A nanobody against bacterial S23 ribosomal protein

An aspartate stands out on the helical surface of bacterial S23 ribosomal protein: its charge sits beside a stretch of nonpolar side chains, and the starting nanobody reaches it from both its framework and its CDR3 loop. All structures and binding effects described here come from computer prediction, with none measured at the bench.

Target sequence: MYKALRELRDFGFRDQITRSGLSIPSNIAEGMSRFSNKDKRHFLVIARGSCAELRTQVYIGIEIGYINEQQGRHWLQETRDISAMLHGLITTLNDEQNAAS

Starting nanobody: EVQLVESGGGLVQPGGSLRLSCAASGRTLDQFIIGWYRQAPGKGRELVAGILGPGGLKGYADSVKGRFTISRDNAKNTLYLQMNSLRPEDTAVYYCAFRDIIVSILGGEYGTYWGQGTLVTVSS

Numbering runs sequentially along each chain, without an antibody scheme. That aspartate is the target's Asp81, which forms salt bridges with the binder's Arg45 and Arg99. CDR2 lies against the target's Met32 and Leu89, and CDR3 reaches its Tyr2 and Pro25. Each mutant is built on, and compared with, the best design so far. Mutated residues always belong to the binder, and the residues they touch to the target.

Problem. Leu52 in CDR2 rests against Met32 and Leu89, Gly108 grazes Met1, and Phe32 has no steady partner. What does Phe32→Ile/Leu52→Phe/Gly108→Asn do?

Solution. Predicted affinity falls sharply, and the starting design stays. The mutant cannot be placed on the target with confidence. A ring at 52 might crowd its nonpolar neighbors, but any of the three mutations could be responsible.

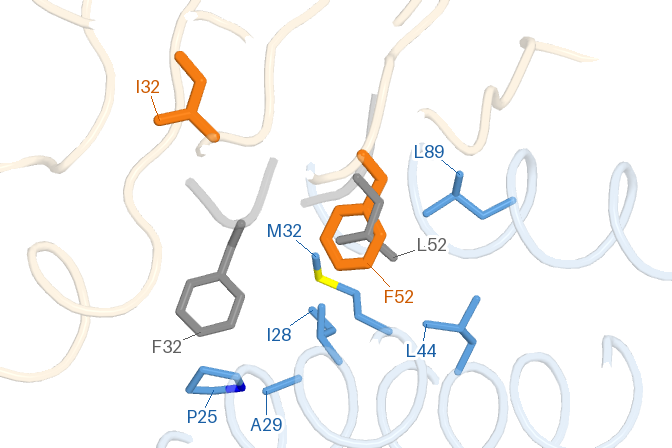
Leu52→Phe and Phe32→Ile near the target's Ile28, Met32 and Leu89, with old side chains gray, new ones orange and target residues blue. Here and below, any dashes link polar atoms that lie close in one sampled model; only those that persist from model to model count as bonds in the text.

Problem. Leu52 still meets Met32 and Leu89, while Thr112 in CDR3 only brushes Glu78. How does Leu52→Ile/Thr112→Tyr fare?

Solution. Predicted affinity falls, so the start is kept. Again no reliable pose emerges. Isoleucine branches closer to the backbone than leucine and may fit differently, though the tyrosine could equally be the cause.

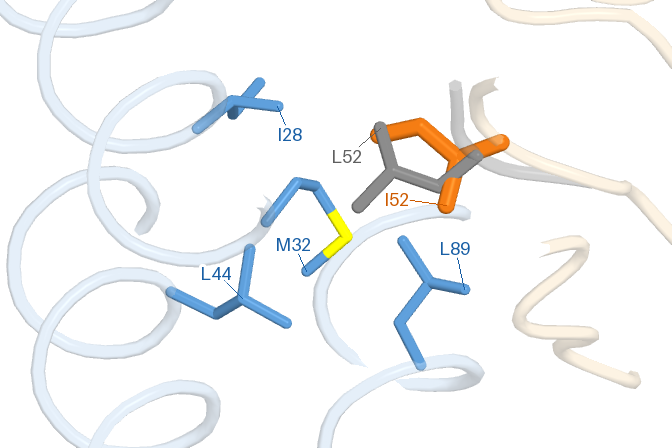
Leu52→Ile beside the target's Ile28, Met32 and Leu89.

Problem. In CDR3, Ser104 lightly touches Glu78 and Glu109 has no lasting contact. What follows from Ser104→Phe/Glu109→Asp?

Solution. Predicted affinity rises, making this the best design so far. Phe104 settles against Trp75, Glu78 and Ile82, and its backbone hydrogen-bonds to that of Met1. Asp109 finds no steady partner. Covering nonpolar surface that serine leaves open is the likely gain, although the mutations are not separated.

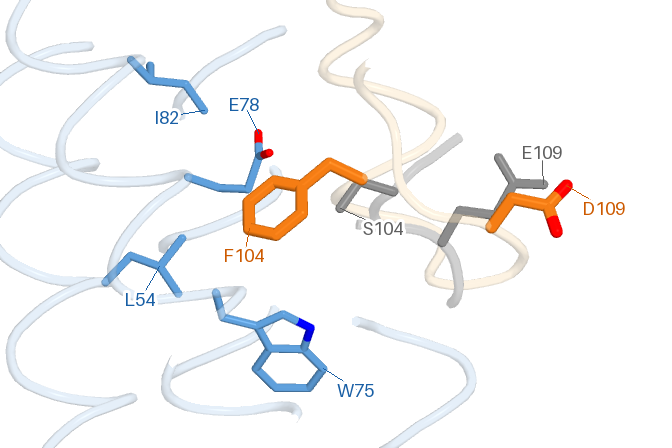
Ser104→Phe and Glu109→Asp, with the target's Trp75, Glu78 and Ile82.

Problem. Gly108 now skims Lys3, and Thr112 hydrogen-bonds to Glu78. What about Gly108→Tyr/Thr112→Tyr?

Solution. The result is a fall in predicted affinity, and both mutations are dropped. Tyr108 still only skims Lys3, while Tyr112 loses hold of Glu78. The rings appear to add little while costing a hydrogen bond.

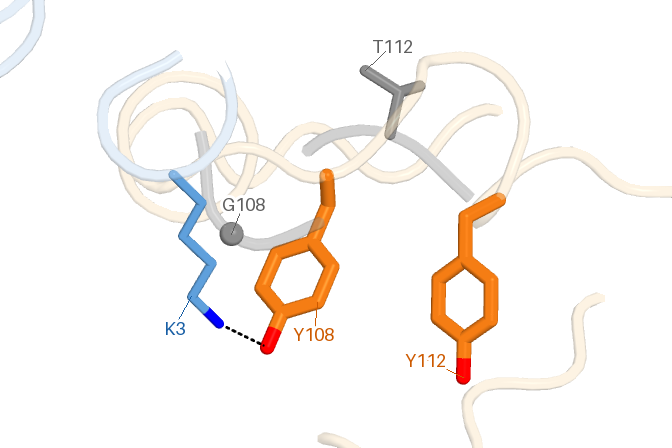
Gly108→Tyr and Thr112→Tyr with the target's Lys3, the old binder overlaid on the new pose.

Problem. Ile33 in CDR1 leans on Met85, and Gly107 lies loosely by Met1, Tyr2 and Lys3. Where does Ile33→Met/Gly107→Ser lead?

Solution. This mutant becomes the best design so far, because predicted affinity rises. Met33 reaches Leu86 as well as Met85, Ser107 stays in light contact, and the backbone of the binder's Gly108 gains a hydrogen bond to Trp75. Methionine's longer reach may help, or serine may steady the loop.

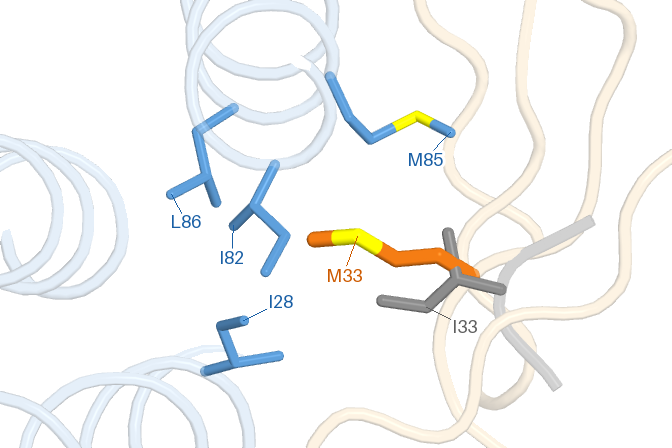
Ile33→Met facing the target's Met85 and Leu86.

Problem. Leu57 in CDR2 covers Met32, Leu89 and Leu93, while Ser107 brushes Met1, Lys3 and Ala4. What comes of Leu57→Thr/Ser107→Gln?

Solution. Predicted affinity hardly moves, and neither mutation is kept. Thr57 retains Met32 and Leu93 but gives up Leu89, and Gln107 makes a backbone hydrogen bond with Met1. A small loss and a small gain may cancel.

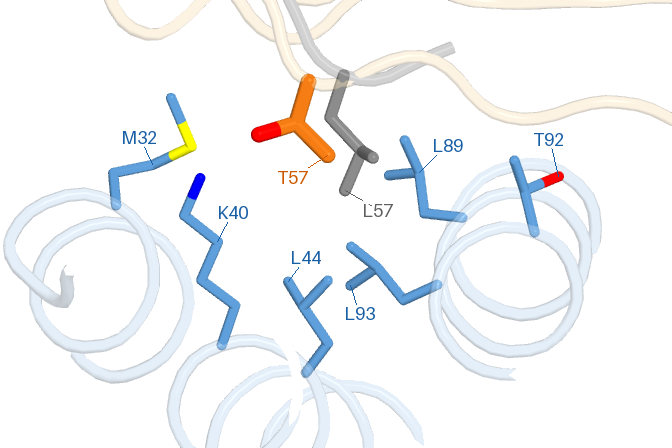
Leu57→Thr among the target's Met32, Leu89 and Leu93.

Problem. Leu52 contacts Ile28, Met32 and Leu89, and Gly59 grazes Gly88, Leu89 and Thr92. Leu106 bonds backbone to backbone with Met1, Tyr2 and Lys3. What does Leu52→Glu/Gly59→Pro/Leu106→Ile bring?

Solution. A large fall in predicted affinity rules it out. Glu52 loses Ile28, Pro59 presses on Gly88 and Leu89, and Ile106 keeps the backbone bonds. The binder's Arg45 also loses its salt bridge to Asp81. Placing a charge among nonpolar side chains is a plausible cost, as is proline's constraint on the backbone.

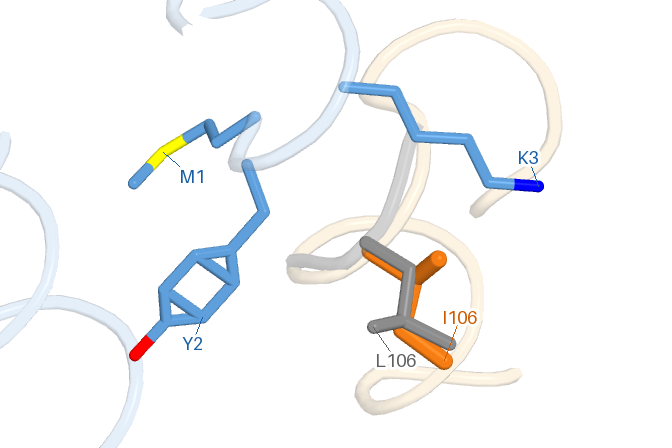
Leu106→Ile alongside the target's Met1, Tyr2 and Lys3.

Problem. Gly50 sits just within reach of Met85, and Phe104 lies against Trp75, Glu78 and Ile82. How does Gly50→Ser/Phe104→Tyr compare?

Solution. Predicted affinity falls steeply, and the mutant is discarded. Ser50 presses on Met85, while Tyr104 trades its former contacts, including the backbone bond to Met1, for Pro25. The pocket may not accommodate the added hydroxyl, and position 50 may have little room for a side chain.

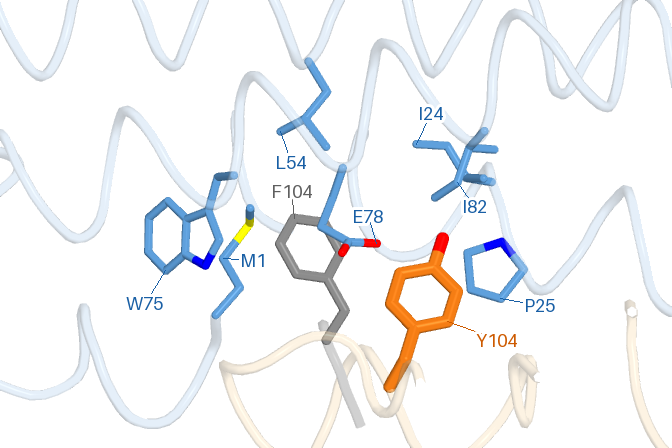
Phe104→Tyr with the target's Pro25, Trp75, Glu78 and Ile82.

Problem. Ile101 touches Ile24, Pro25 and Ile82. Ile105 rests on Tyr2, Gly21 and Leu22, with backbone bonds to Met1 and Tyr2. What happens with Ile101→Leu/Ile105→Val?

Solution. Predicted affinity holds level, so the best design so far stands. Leu101 keeps only Ile82, but Val105 preserves the old contacts and adds Pro25. These similar nonpolar side chains seem to share out much the same surface.

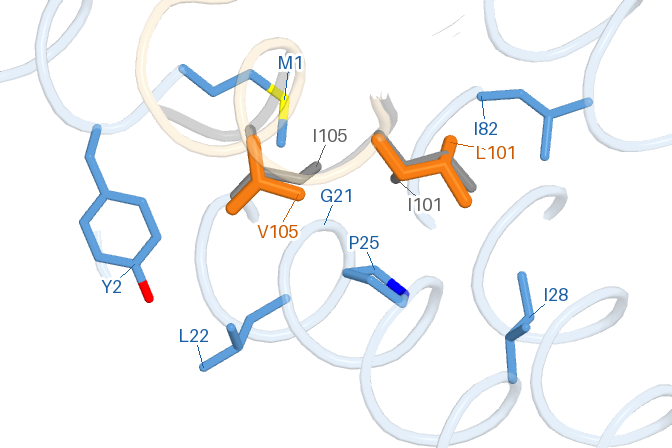
Ile101→Leu and Ile105→Val near the target's Tyr2, Leu22, Pro25 and Ile82.

Problem. Arg99 forms salt bridges with Glu78 and Asp81 and lies against Ile82. Ile102 grazes Pro25, and Phe104 meets Trp75, Glu78 and Ile82. What is the effect of Arg99→Ile/Ile102→Leu/Phe104→Leu?

Solution. Predicted affinity rises, and all three enter the best design so far. Ile99 keeps Ile82 without the salt bridges, Leu102 sits more firmly on Pro25, and Leu104 holds Trp75 and Glu78. The binder's Tyr37 gains Met85 and a hydrogen bond to the Asp81 backbone. Salt bridges may not repay the cost of stripping water from their charges, but this mutant alone cannot assign the credit.

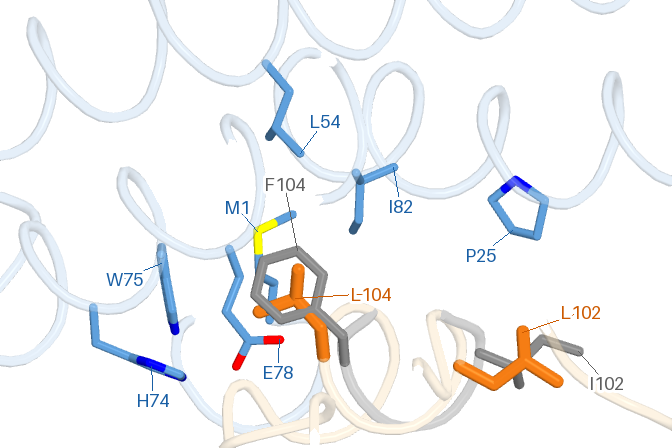
Phe104→Leu and Ile102→Leu with the target's Pro25, Trp75 and Glu78.

Problem. Gly55 has no steady partner, and Leu104 lies on Trp75 and Glu78. What does Gly55→Glu/Leu104→Phe do?

Solution. There is no real change in predicted affinity, and the pair is left behind. Glu55 only brushes Met32 and Lys40, while Phe104 adds Leu54, Thr79 and Ile82. Leucine may already supply most of what this pocket offers.

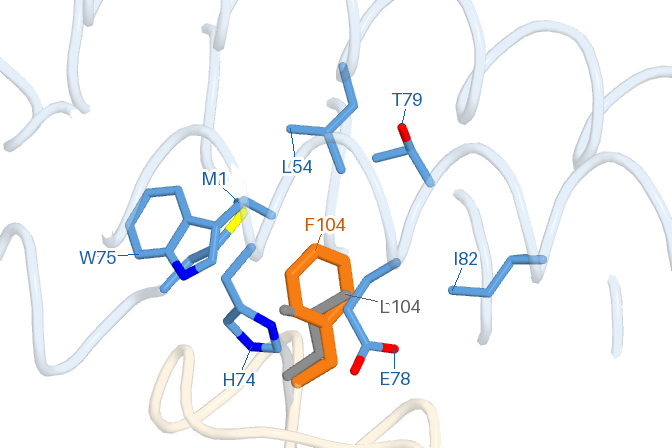
Leu104→Phe amid the target's Leu54, Trp75, Thr79 and Ile82.

Problem. Ile99 rests on Ile82, and Ile105 on Tyr2, Gly21 and Pro25. How does Ile99→Arg/Ile105→Val turn out?

Solution. The fall in predicted affinity is large, so both isoleucines stay. Arg99 recovers its salt bridges, and Val105 keeps the old contacts and adds Leu22. However, the binder's Tyr37 loses Met85 and its bond to the Asp81 backbone. Since valine at 105 appeared tolerated earlier, arginine is the likelier cause, perhaps by shifting how the framework sits.

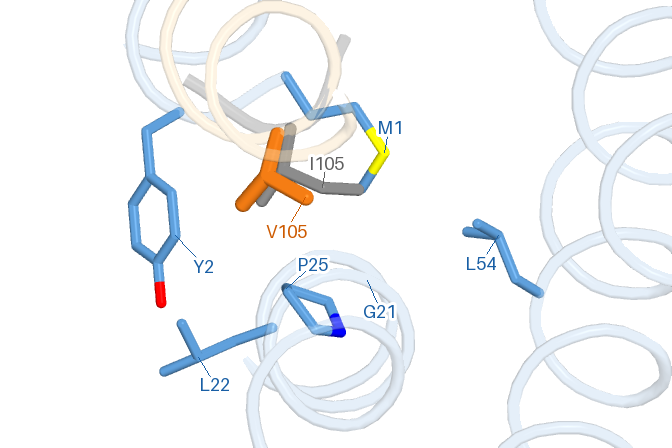
Ile105→Val beside the target's Tyr2, Gly21, Leu22 and Pro25.

Problem. Leu104 meets Trp75 and Glu78, while Ile105 meets Tyr2, Gly21 and Pro25. What about Leu104→Phe/Ile105→Val?

Solution. Predicted affinity stays about the same, and nothing is carried forward. Phe104 again adds Leu54, Thr79 and Ile82, and Val105 reproduces isoleucine's contacts. Valine is tolerated once more, strengthening the inference that arginine at 99 caused the previous fall.

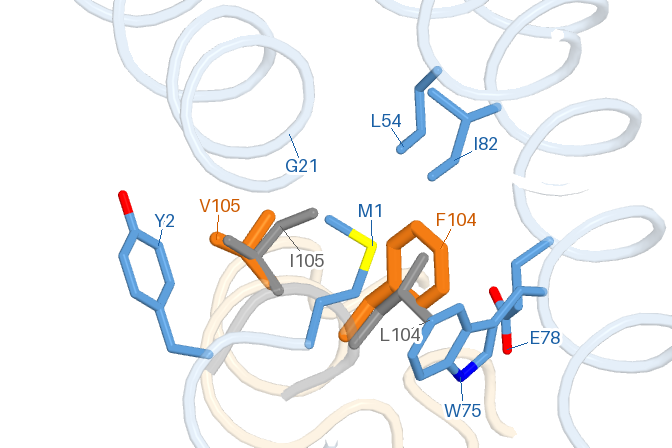
Leu104→Phe and Ile105→Val with the target's Tyr2, Gly21, Trp75 and Ile82.

Problem. Leu104 lies against Trp75 and Glu78, and the Leu106 backbone bonds to Tyr2 and Lys3. Where does Leu104→Val/Leu106→Phe lead?

Solution. The leucines remain, as predicted affinity falls. Val104 loses Trp75. Phe106 leans on Tyr2 and Leu22 but gives up the backbone bond to Tyr2, and the binder's Gly108 loses its bonds to His74 and Trp75. Valine may be too short, or the new ring may displace the loop.

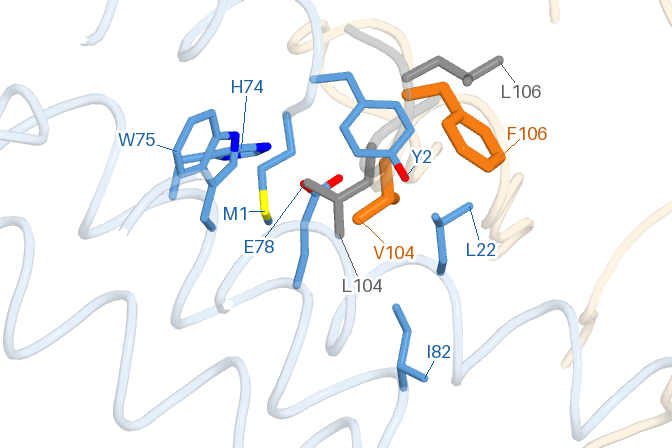
Leu104→Val and Leu106→Phe near the target's Tyr2, Leu22, Trp75 and Glu78.

Problem. Gly50 grazes Met85, Leu57 covers Met32, Leu89 and Leu93, and Ser107 brushes Met1, Lys3 and Ala4. What follows from Gly50→Asp/Leu57→Ile/Ser107→Glu?

Solution. Predicted affinity falls a long way, and the mutant is set aside. With no dependable pose, contacts cannot explain why. Aspartate forced against the nonpolar Met85 is one suspect, since the earlier mutant with serine at 50 also fared poorly.

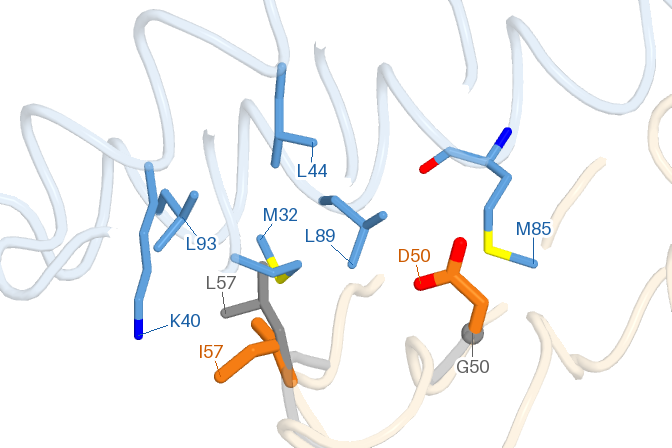
Gly50→Asp and Leu57→Ile, overlaid on the earlier design's pose, with the target's Met32, Met85, Leu89 and Leu93.

Problem. Ile105 rests on Tyr2, Gly21 and Pro25, and the Asp109 backbone hydrogen-bonds to His74. What does Ile105→Trp/Asp109→Trp bring?

Solution. It brings a fall in predicted affinity and is not kept. Trp105 trades Pro25 for Thr18 and Leu22, and Trp109 merely grazes Trp75. Both Trp109 and the binder's Tyr110 lack the former backbone bonds to His74, suggesting that the bulk pushes CDR3 out of place.

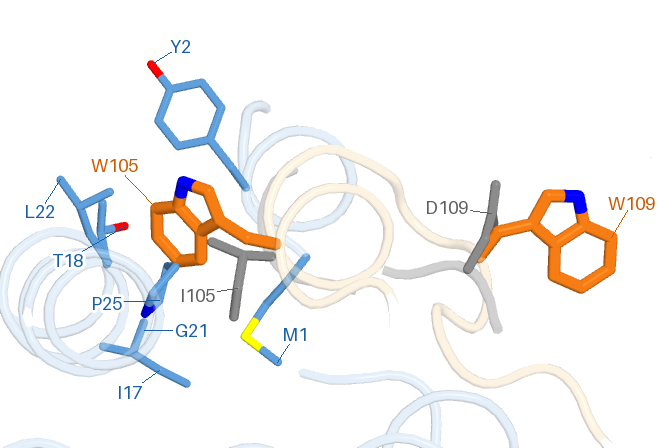
Ile105→Trp and Asp109→Trp with the target's Tyr2, Thr18, Gly21 and Leu22.

The best design overall carries Ile33→Met/Arg99→Ile/Ile102→Leu/Ser104→Leu/Gly107→Ser/Glu109→Asp. Its predicted affinity is far above that of the start, and its interface is modelled with confidence.

Final nanobody: EVQLVESGGGLVQPGGSLRLSCAASGRTLDQFMIGWYRQAPGKGRELVAGILGPGGLKGYADSVKGRFTISRDNAKNTLYLQMNSLRPEDTAVYYCAFIDILVLILSGDYGTYWGQGTLVTVSS

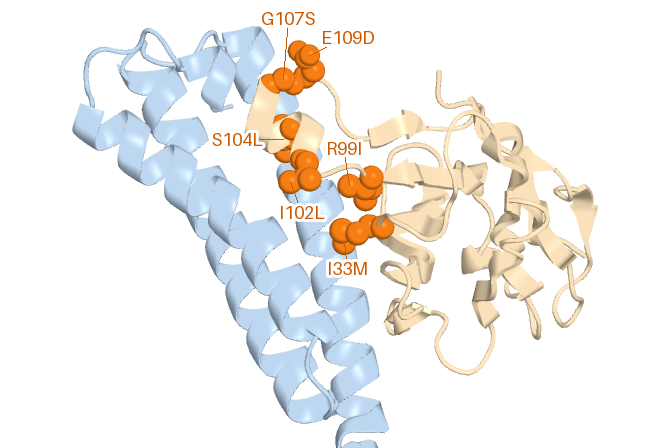
The final complex, with the target pale blue, the binder pale orange and side chains that differ from the start as orange spheres.

What does this target want from a binder? The predictions favor nonpolar side chains along its helices: methionine at binder position 33 against the target's Met85, and leucines at 52 and 57 over its Met32 and Leu89. In CDR3 they favor isoleucine at 99 against the target's Ile82, aliphatic residues at 101 and 102 by its Pro25, leucine or phenylalanine at 104 against its Trp75, and isoleucine or valine at 105 by its Tyr2.

The favored design also has polar anchors. The binder's Tyr37 and Arg45 hold the target's Asp81, and its Lys65 pairs with the target's Asp95. The CDR3 backbone bonds to the target's N-terminus, His74 and Trp75, while the binder's Thr112 bonds to the target's Glu78.

The predictions disfavor mutants that replace the binder's Gly50 or Leu52, put tyrosine or valine at 104, or add bulky rings at 105, 106, 108, 109 or 112, though each such mutation is seen only alongside others. The best-supported warning is against arginine at 99, where a small nonpolar side chain is predicted to serve better than salt bridges.